User: How does this nanobody sit on its target, the bacterial transcriptional antiterminator Rof?

Target: MKSDYVPIACLLHEQFEYAVLKRAWLELVWRDEMGLELHGKVRPTDVYTQAGAEYLQGVTESDERVKIRLDLIGEARWGDSGEAFEGWDRPACRKPDSQD

Starting nanobody: QVQLVESGGGLVQPGGSLRLSCAASGSISSTNVRGWYRQAPGKQRELVAHITSDGSTYYADSVKGRFTISRDNAKNTVYLQMNSLKPEDTAVYYCNEGQQQRRGSLIIIRFPTDSWGQGTQVTVSS

This is the structural model for those sequences.
Amino acid sequence: MKSDYVPIACLLHEQFEYAVLKRAWLELVWRDEMGLELHGKVRPTDVYTQAGAEYLQGVTESDERVKIRLDLIGEARWGDSGEAFEGWDRPACRKPDSQD
Amino acid sequence: QVQLVESGGGLVQPGGSLRLSCAASGSISSTNVRGWYRQAPGKQRELVAHITSDGSTYYADSVKGRFTISRDNAKNTVYLQMNSLKPEDTAVYYCNEGQQQRRGSLIIIRFPTDSWGQGTQVTVSS
Repeated sequence: MKSDYVPIACLLHEQFEYAVLKRAWLELVWRDEMGLELHGKVRPTDVYTQAGAEYLQGVTESDERVKIRLDLIGEARWGDSGEAFEGWDRPACRKPDSQD
Repeated sequence: QVQLVESGGGLVQPGGSLRLSCAASGSISSTNVRGWYRQAPGKQRELVAHITSDGSTYYADSVKGRFTISRDNAKNTVYLQMNSLKPEDTAVYYCNEGQQQRRGSLIIIRFPTDSWGQGTQVTVSS
């Protein structure tokens, strides 16, 4: 399970981090780890690494908490504009720890 | 029972376009979702796009910006407009019907894994 995580593109990761910073609502399509496809609006509250995988933590419009593995997100759009995230087909990268 | 018929495949040059149709007959529920999958030789079947009964759409990353899914409710038909076709799009394309279920403010979408029609062949070759 954890060993099958595939890091996402750097630009995608940055957009999720920016969404946390701006308290933005996102329209997401993702799969849970059981394979069910979920759609809905999520306001991200954190992006973090746990046990070799990266996660988006957030709340739904019905105030339910969700934890979403970043590599299982298939589509993300900004809730205010409807514009899709960029960078889906770019290679993965990791941000330097000391980058300001 | 819903019966689904795929059509519209063919041979086309790179950069070309095709429009696939998924016609449905029989009883149709407002909770049903229609989608397109494809399977290239030697590969697993993959989701291409789906559309909910209320018109919400989803696309695989590999086809975003090139493919458009739409529906004509009067004809019970879902279309896949495929533009800017690439050799990598060569596959048998299958239509299927799934279900959407509401859970809180989220929607769960589920398609069958073991119930597929004949499909329609799309070949992109120079």

Advisor: All structures and binding outcomes here are predictions, with no measured affinities behind them. Numbering runs sequentially along each chain.

The binder's CDR3 lies along a target strand, with Ile107 and Ile109 making backbone hydrogen bonds to Rof's His39 and Glu37. Binder Leu106 rests against target Trp30, Gly40 and Thr60, and Ile108 against target Leu36 and Leu38. Binder Ser105 hydrogen-bonds to Rof's Thr60, Glu61 and Ser62. In CDR2, His50 bonds to target Glu37, while Tyr58 covers target Val29, Gly74 and Glu75.

User: What happens with Gln101 to Trp plus Phe111 to Trp?

Advisor: The pair is predicted to improve binding. Neither CDR3 position had a steady contact. Now Trp101 leans on target Leu36, and Trp111 hydrogen-bonds to target Glu37, using a ring NH that Phe lacks. Either could contribute, and this candidate becomes the parent sequence.

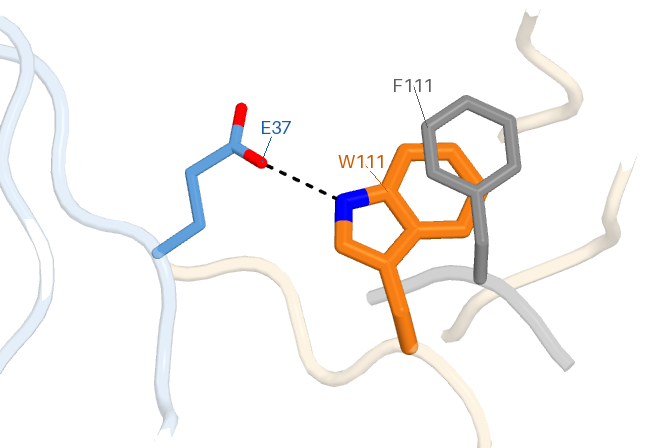
Phe111 to Trp beside target Glu37, with the old side chain gray, the new one orange and the target blue. In every panel, a dashed line is a polar contact in that particular model; the discussion ignores those that don't recur across predictions.

User: And Ser105 to Asn?

Advisor: It is expected to hurt. Ser makes several hydrogen bonds to Rof's Glu61–Ser62 loop, whereas Asn keeps only the one to Ser62's backbone. The small hydroxyl probably fits this turn better.

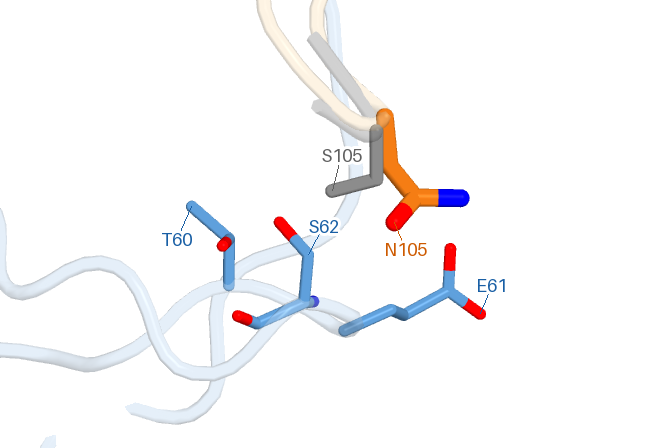
Ser105 to Asn with target Thr60, Glu61 and Ser62.

User: What about Gly104 to Leu with Ser105 to Arg?

Advisor: That candidate is a far poorer predicted binder. Leu104 reaches target Glu64 and bonds through its backbone to target Ser62, but Arg105 loses serine's hydrogen bonds and only grazes target Glu61. Losing that network is a plausible cause, though the swaps aren't separated.

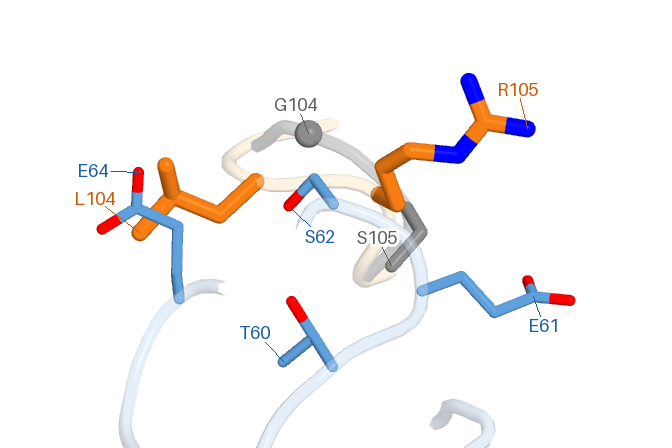
Gly104 to Leu and Ser105 to Arg with target Thr60, Glu61, Ser62 and Glu64.

User: How do Arg103 to Ile and Leu106 to Phe fare?

Advisor: They are predicted to impair binding severely, and no reliable bound arrangement emerges. In the parent, Arg103 brushes target Leu38 and Glu64, while Leu106 sits against target Trp30. A rigid ring may fit badly there, but either swap could be responsible.

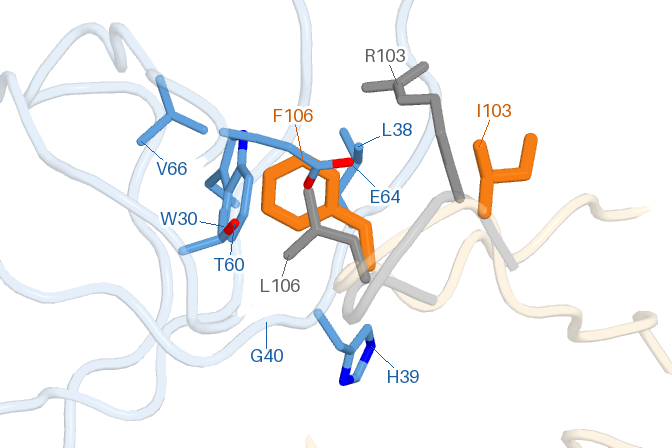
Arg103 to Ile and Leu106 to Phe near target Trp30, Leu38, Thr60 and Glu64.

User: Ile107 to Lys?

Advisor: This is expected to hurt badly, leaving the binder's placement uncertain. Ile107 pairs with target His39 through its backbone, which Lys could also do, so the contacts don't explain the result.

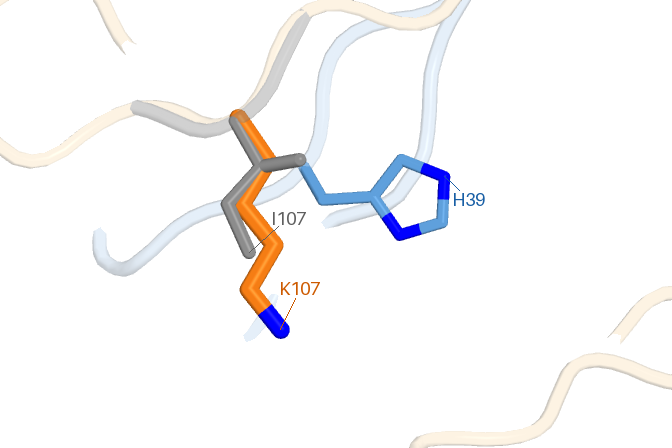
Ile107 to Lys beside target His39.

User: What does Leu106 to Met do?

Advisor: Predicted binding is about unchanged, so the parent stays. Met keeps target Trp30 and Thr60, trading Gly40 for Val66. A flexible hydrophobic chain seems able to stand in for Leu.

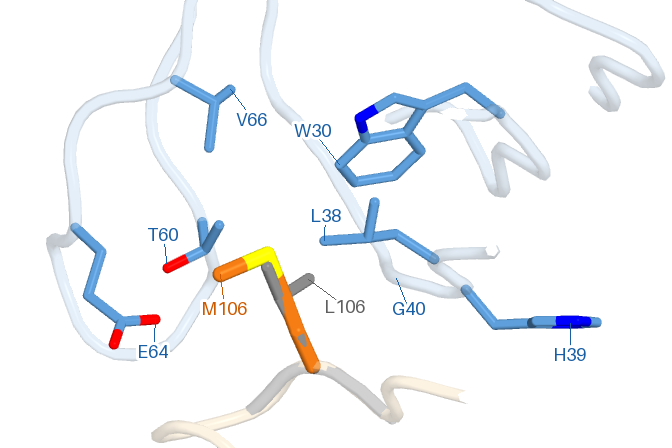
Leu106 to Met among target Trp30, Gly40, Thr60 and Val66.

User: And Trp111 to Arg?

Advisor: It gives a poorer predicted binder. A salt bridge replaces the hydrogen bond to target Glu37, yet that apparently doesn't make up for the ring. An exposed charge pair often gains little, since both partners must shed water.

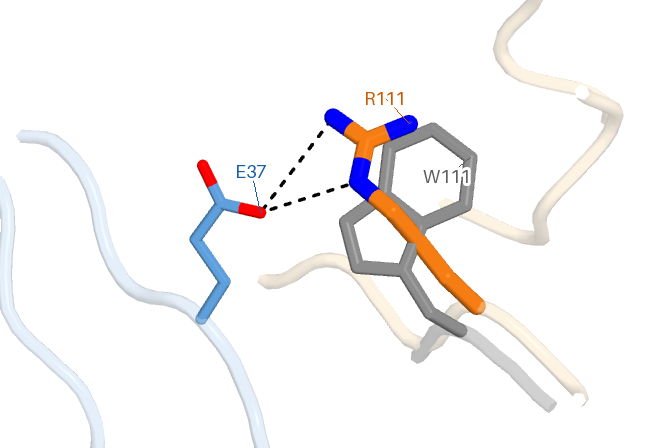
Trp111 to Arg beside target Glu37.

User: What about Trp111 to Ser?

Advisor: This swap is predicted to impair binding. Ser loses the bond to target Glu37 and makes no lasting contact. Together with Arg, it suggests that Trp's bulk and shape matter alongside its hydrogen bond.

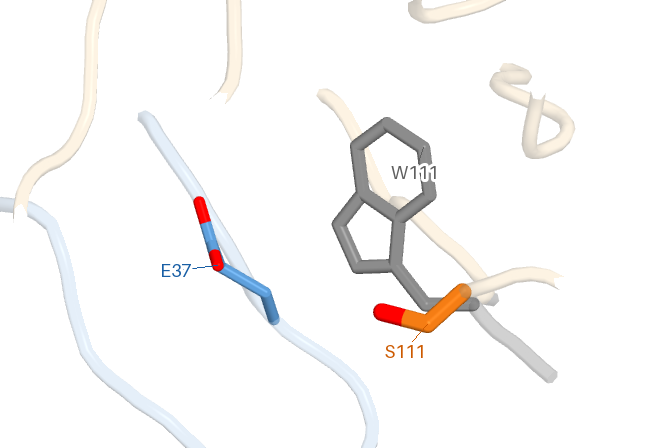
Trp111 to Ser beside target Glu37.

User: Suppose Gly104 to Pro comes with Arg110 to Lys?

Advisor: The combination is expected to hurt greatly. Lys110 touches target Leu36 as Arg did, and Pro104 meets target Glu64, but binder Ser105 loses much of its hold on Rof's loop. Proline's restricted backbone may distort the turn.

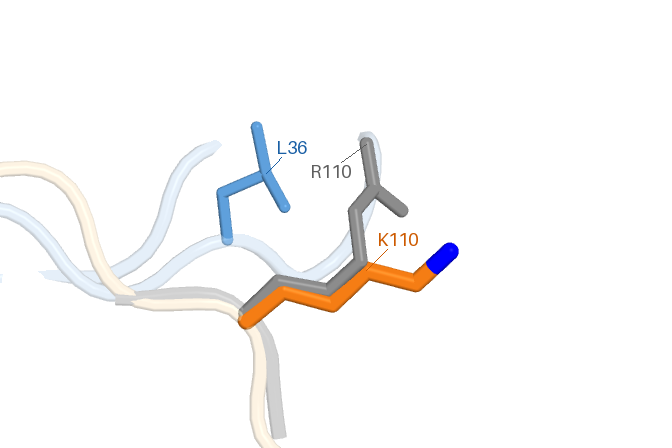
Arg110 to Lys beside target Leu36.

User: Ile107 to Val with Arg110 to Gly?

Advisor: That makes a poorer predicted binder. Val107 keeps the backbone pairing with target His39, but Gly110 gives up target Leu36, and binder Trp111 loses its bond to target Glu37. Glycine may loosen the strand, although Val could share the blame.

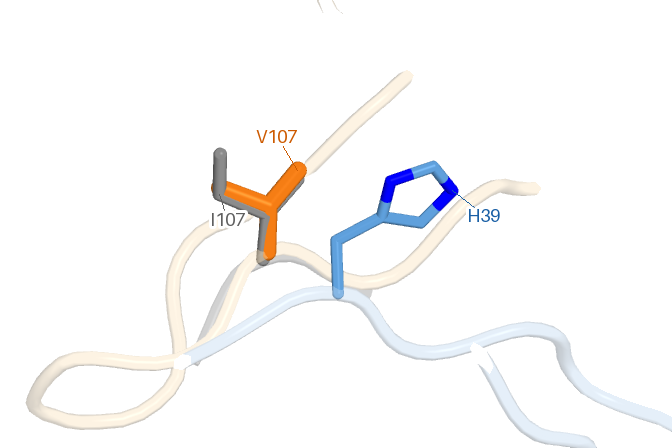
Ile107 to Val beside target His39.

User: How about Ile107 to Leu with Ile109 to Asn?

Advisor: These are expected to make little difference, and neither is kept. Both backbone pairings survive. Asn109 adds a hydrogen bond to target Glu37 while binder Trp111 loses its own, so the changes may offset each other.

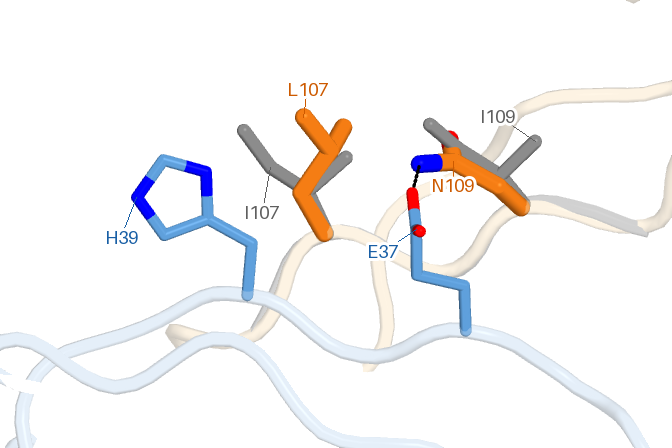
Ile107 to Leu and Ile109 to Asn with target Glu37 and His39.

User: And Ile107 to Pro?

Advisor: It is predicted to impair binding sharply, with no dependable model of the complex. Proline has no backbone NH, so it probably breaks the strand pairing with target His39.

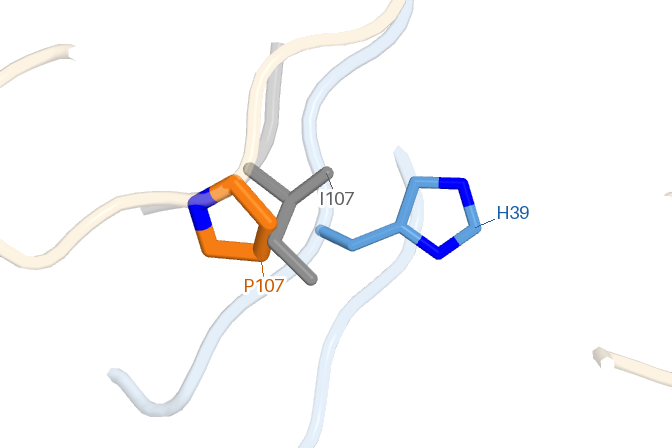
Ile107 to Pro beside target His39, with the variant laid onto the earlier design's pose.

User: What comes of Arg110 to Lys with Pro112 to Asn?

Advisor: The candidate is a better predicted binder and becomes the parent sequence. Lys110 retains the contact with target Leu36, and neither residue at 112 steadily touches Rof. Removing proline might relax CDR3, but the contacts offer no explanation, and neither swap can take sole credit.

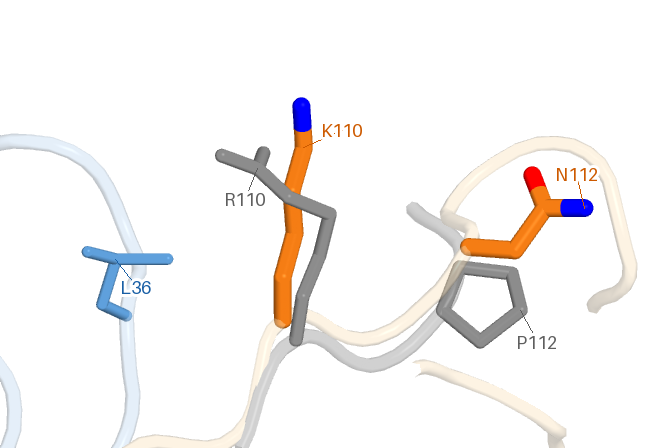
Arg110 to Lys and Pro112 to Asn near target Leu36.

User: What about Ile107 to Leu alone?

Advisor: Predicted binding holds roughly level, and Ile stays. Leu preserves the backbone bond to target His39, so this position seems to accept a similar hydrophobic side chain.

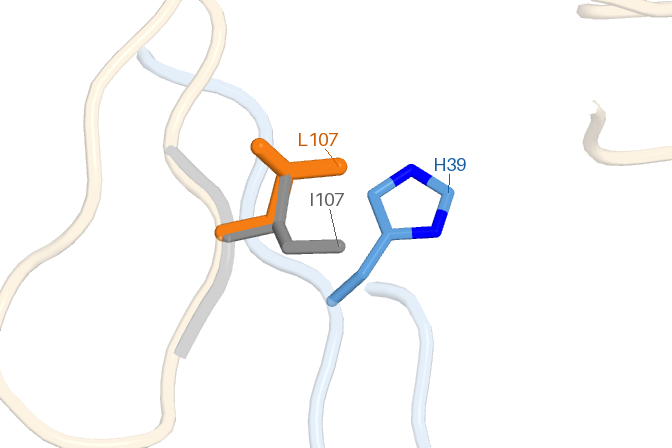
Ile107 to Leu beside target His39.

User: And Tyr59 to Thr?

Advisor: It is expected to help, and joins the parent sequence. Neither side chain at this CDR2 position steadily contacts Rof, but the binder's framework Leu47 now meets target Glu37. The effect is presumably indirect, perhaps through a shift in how the nanobody sits.

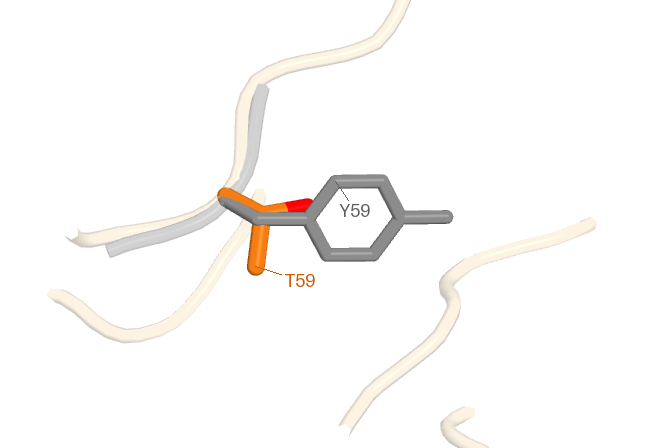
Tyr59 to Thr, with no target residue close enough to be drawn.

User: How do Gly104 to Tyr and Leu106 to Ala turn out?

Advisor: They yield a much poorer predicted binder, whose position on Rof is unresolved. Gly104 only skimmed target Ser62, and Leu106 filled the space by target Trp30, Gly40 and Thr60. Tyr may crowd the turn, or Ala may leave that space empty.

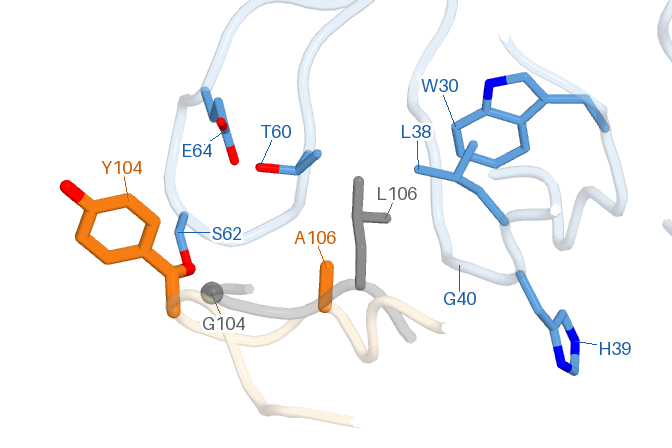
Gly104 to Tyr and Leu106 to Ala near target Trp30, Gly40, Thr60 and Ser62.

User: What about Tyr58 to Val with Trp111 to Asn?

Advisor: Together they are predicted to impair binding heavily. Tyr58 lay against target Val29 and His39 and hydrogen-bonded to target Glu75, whereas Val scarcely reaches His39. Asn111 loses target Glu37, as do the binder's framework Tyr37 and Leu47. Shrinking both aromatics probably unsettles this side of the interface.

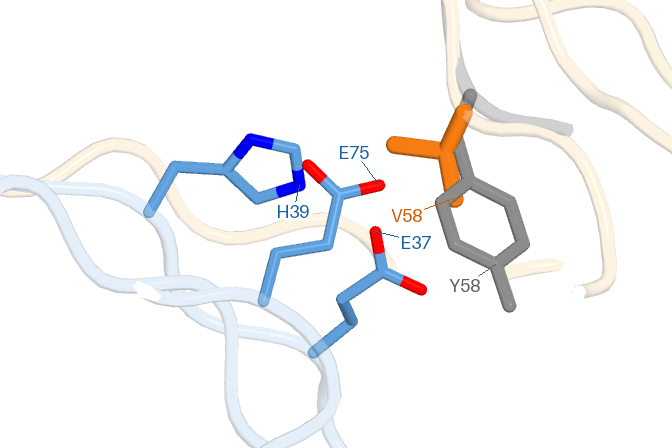
Tyr58 to Val with target Glu37, His39 and Glu75, the old binder laid onto the new pose.

User: Which design comes out best overall?

Advisor: The one carrying Tyr59 to Thr, Gln101 to Trp, Arg110 to Lys, Phe111 to Trp and Pro112 to Asn. It is a far better predicted binder than the start, with a confidently modelled interface.

Final nanobody: QVQLVESGGGLVQPGGSLRLSCAASGSISSTNVRGWYRQAPGKQRELVAHITSDGSTYTADSVKGRFTISRDNAKNTVYLQMNSLKPEDTAVYYCNEGQQWRRGSLIIIKWNTDSWGQGTQVTVSS

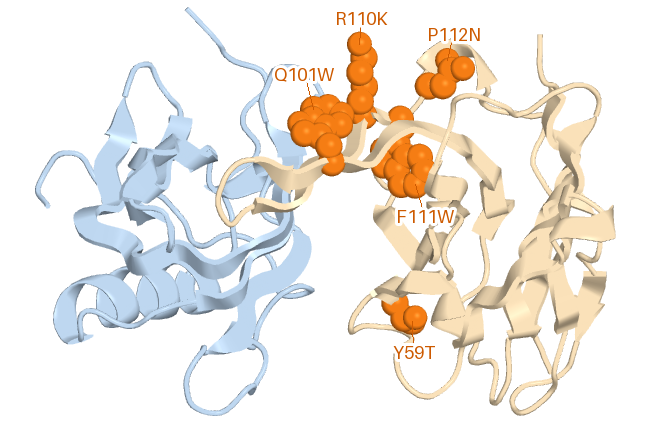
The final complex, with the target pale blue, the binder pale orange and side chains that differ from the start as orange spheres.

User: So what does Rof want from a binder?

Advisor: The predictions favor a CDR3 that pairs its backbone with target Glu37 and His39 through binder positions 109 and 107, with Ile or Leu at 107. Binder 106 suits Leu or Met against target Trp30, while Ile108 and Lys110 cover target Leu36. Small Ser105 best fits Rof's Glu61–Ser62 loop.

Target Glu37 is a hub, receiving hydrogen bonds from binder Tyr37, His50 and Trp111, and Trp is preferred at 111 over Arg or Ser. Binder Tyr58 supplies a ring and hydroxyl to Rof's Val29, His39 and Glu75. Binder Arg103 and Asp61 form salt bridges with target Glu64 and Arg77, respectively.

The predictions argue against Pro or Lys at binder 107 and larger residues at 105. Replacing Gly104, putting Phe or Ala at 106, or shrinking Tyr58 also looks risky, though those swaps appear only in pairs.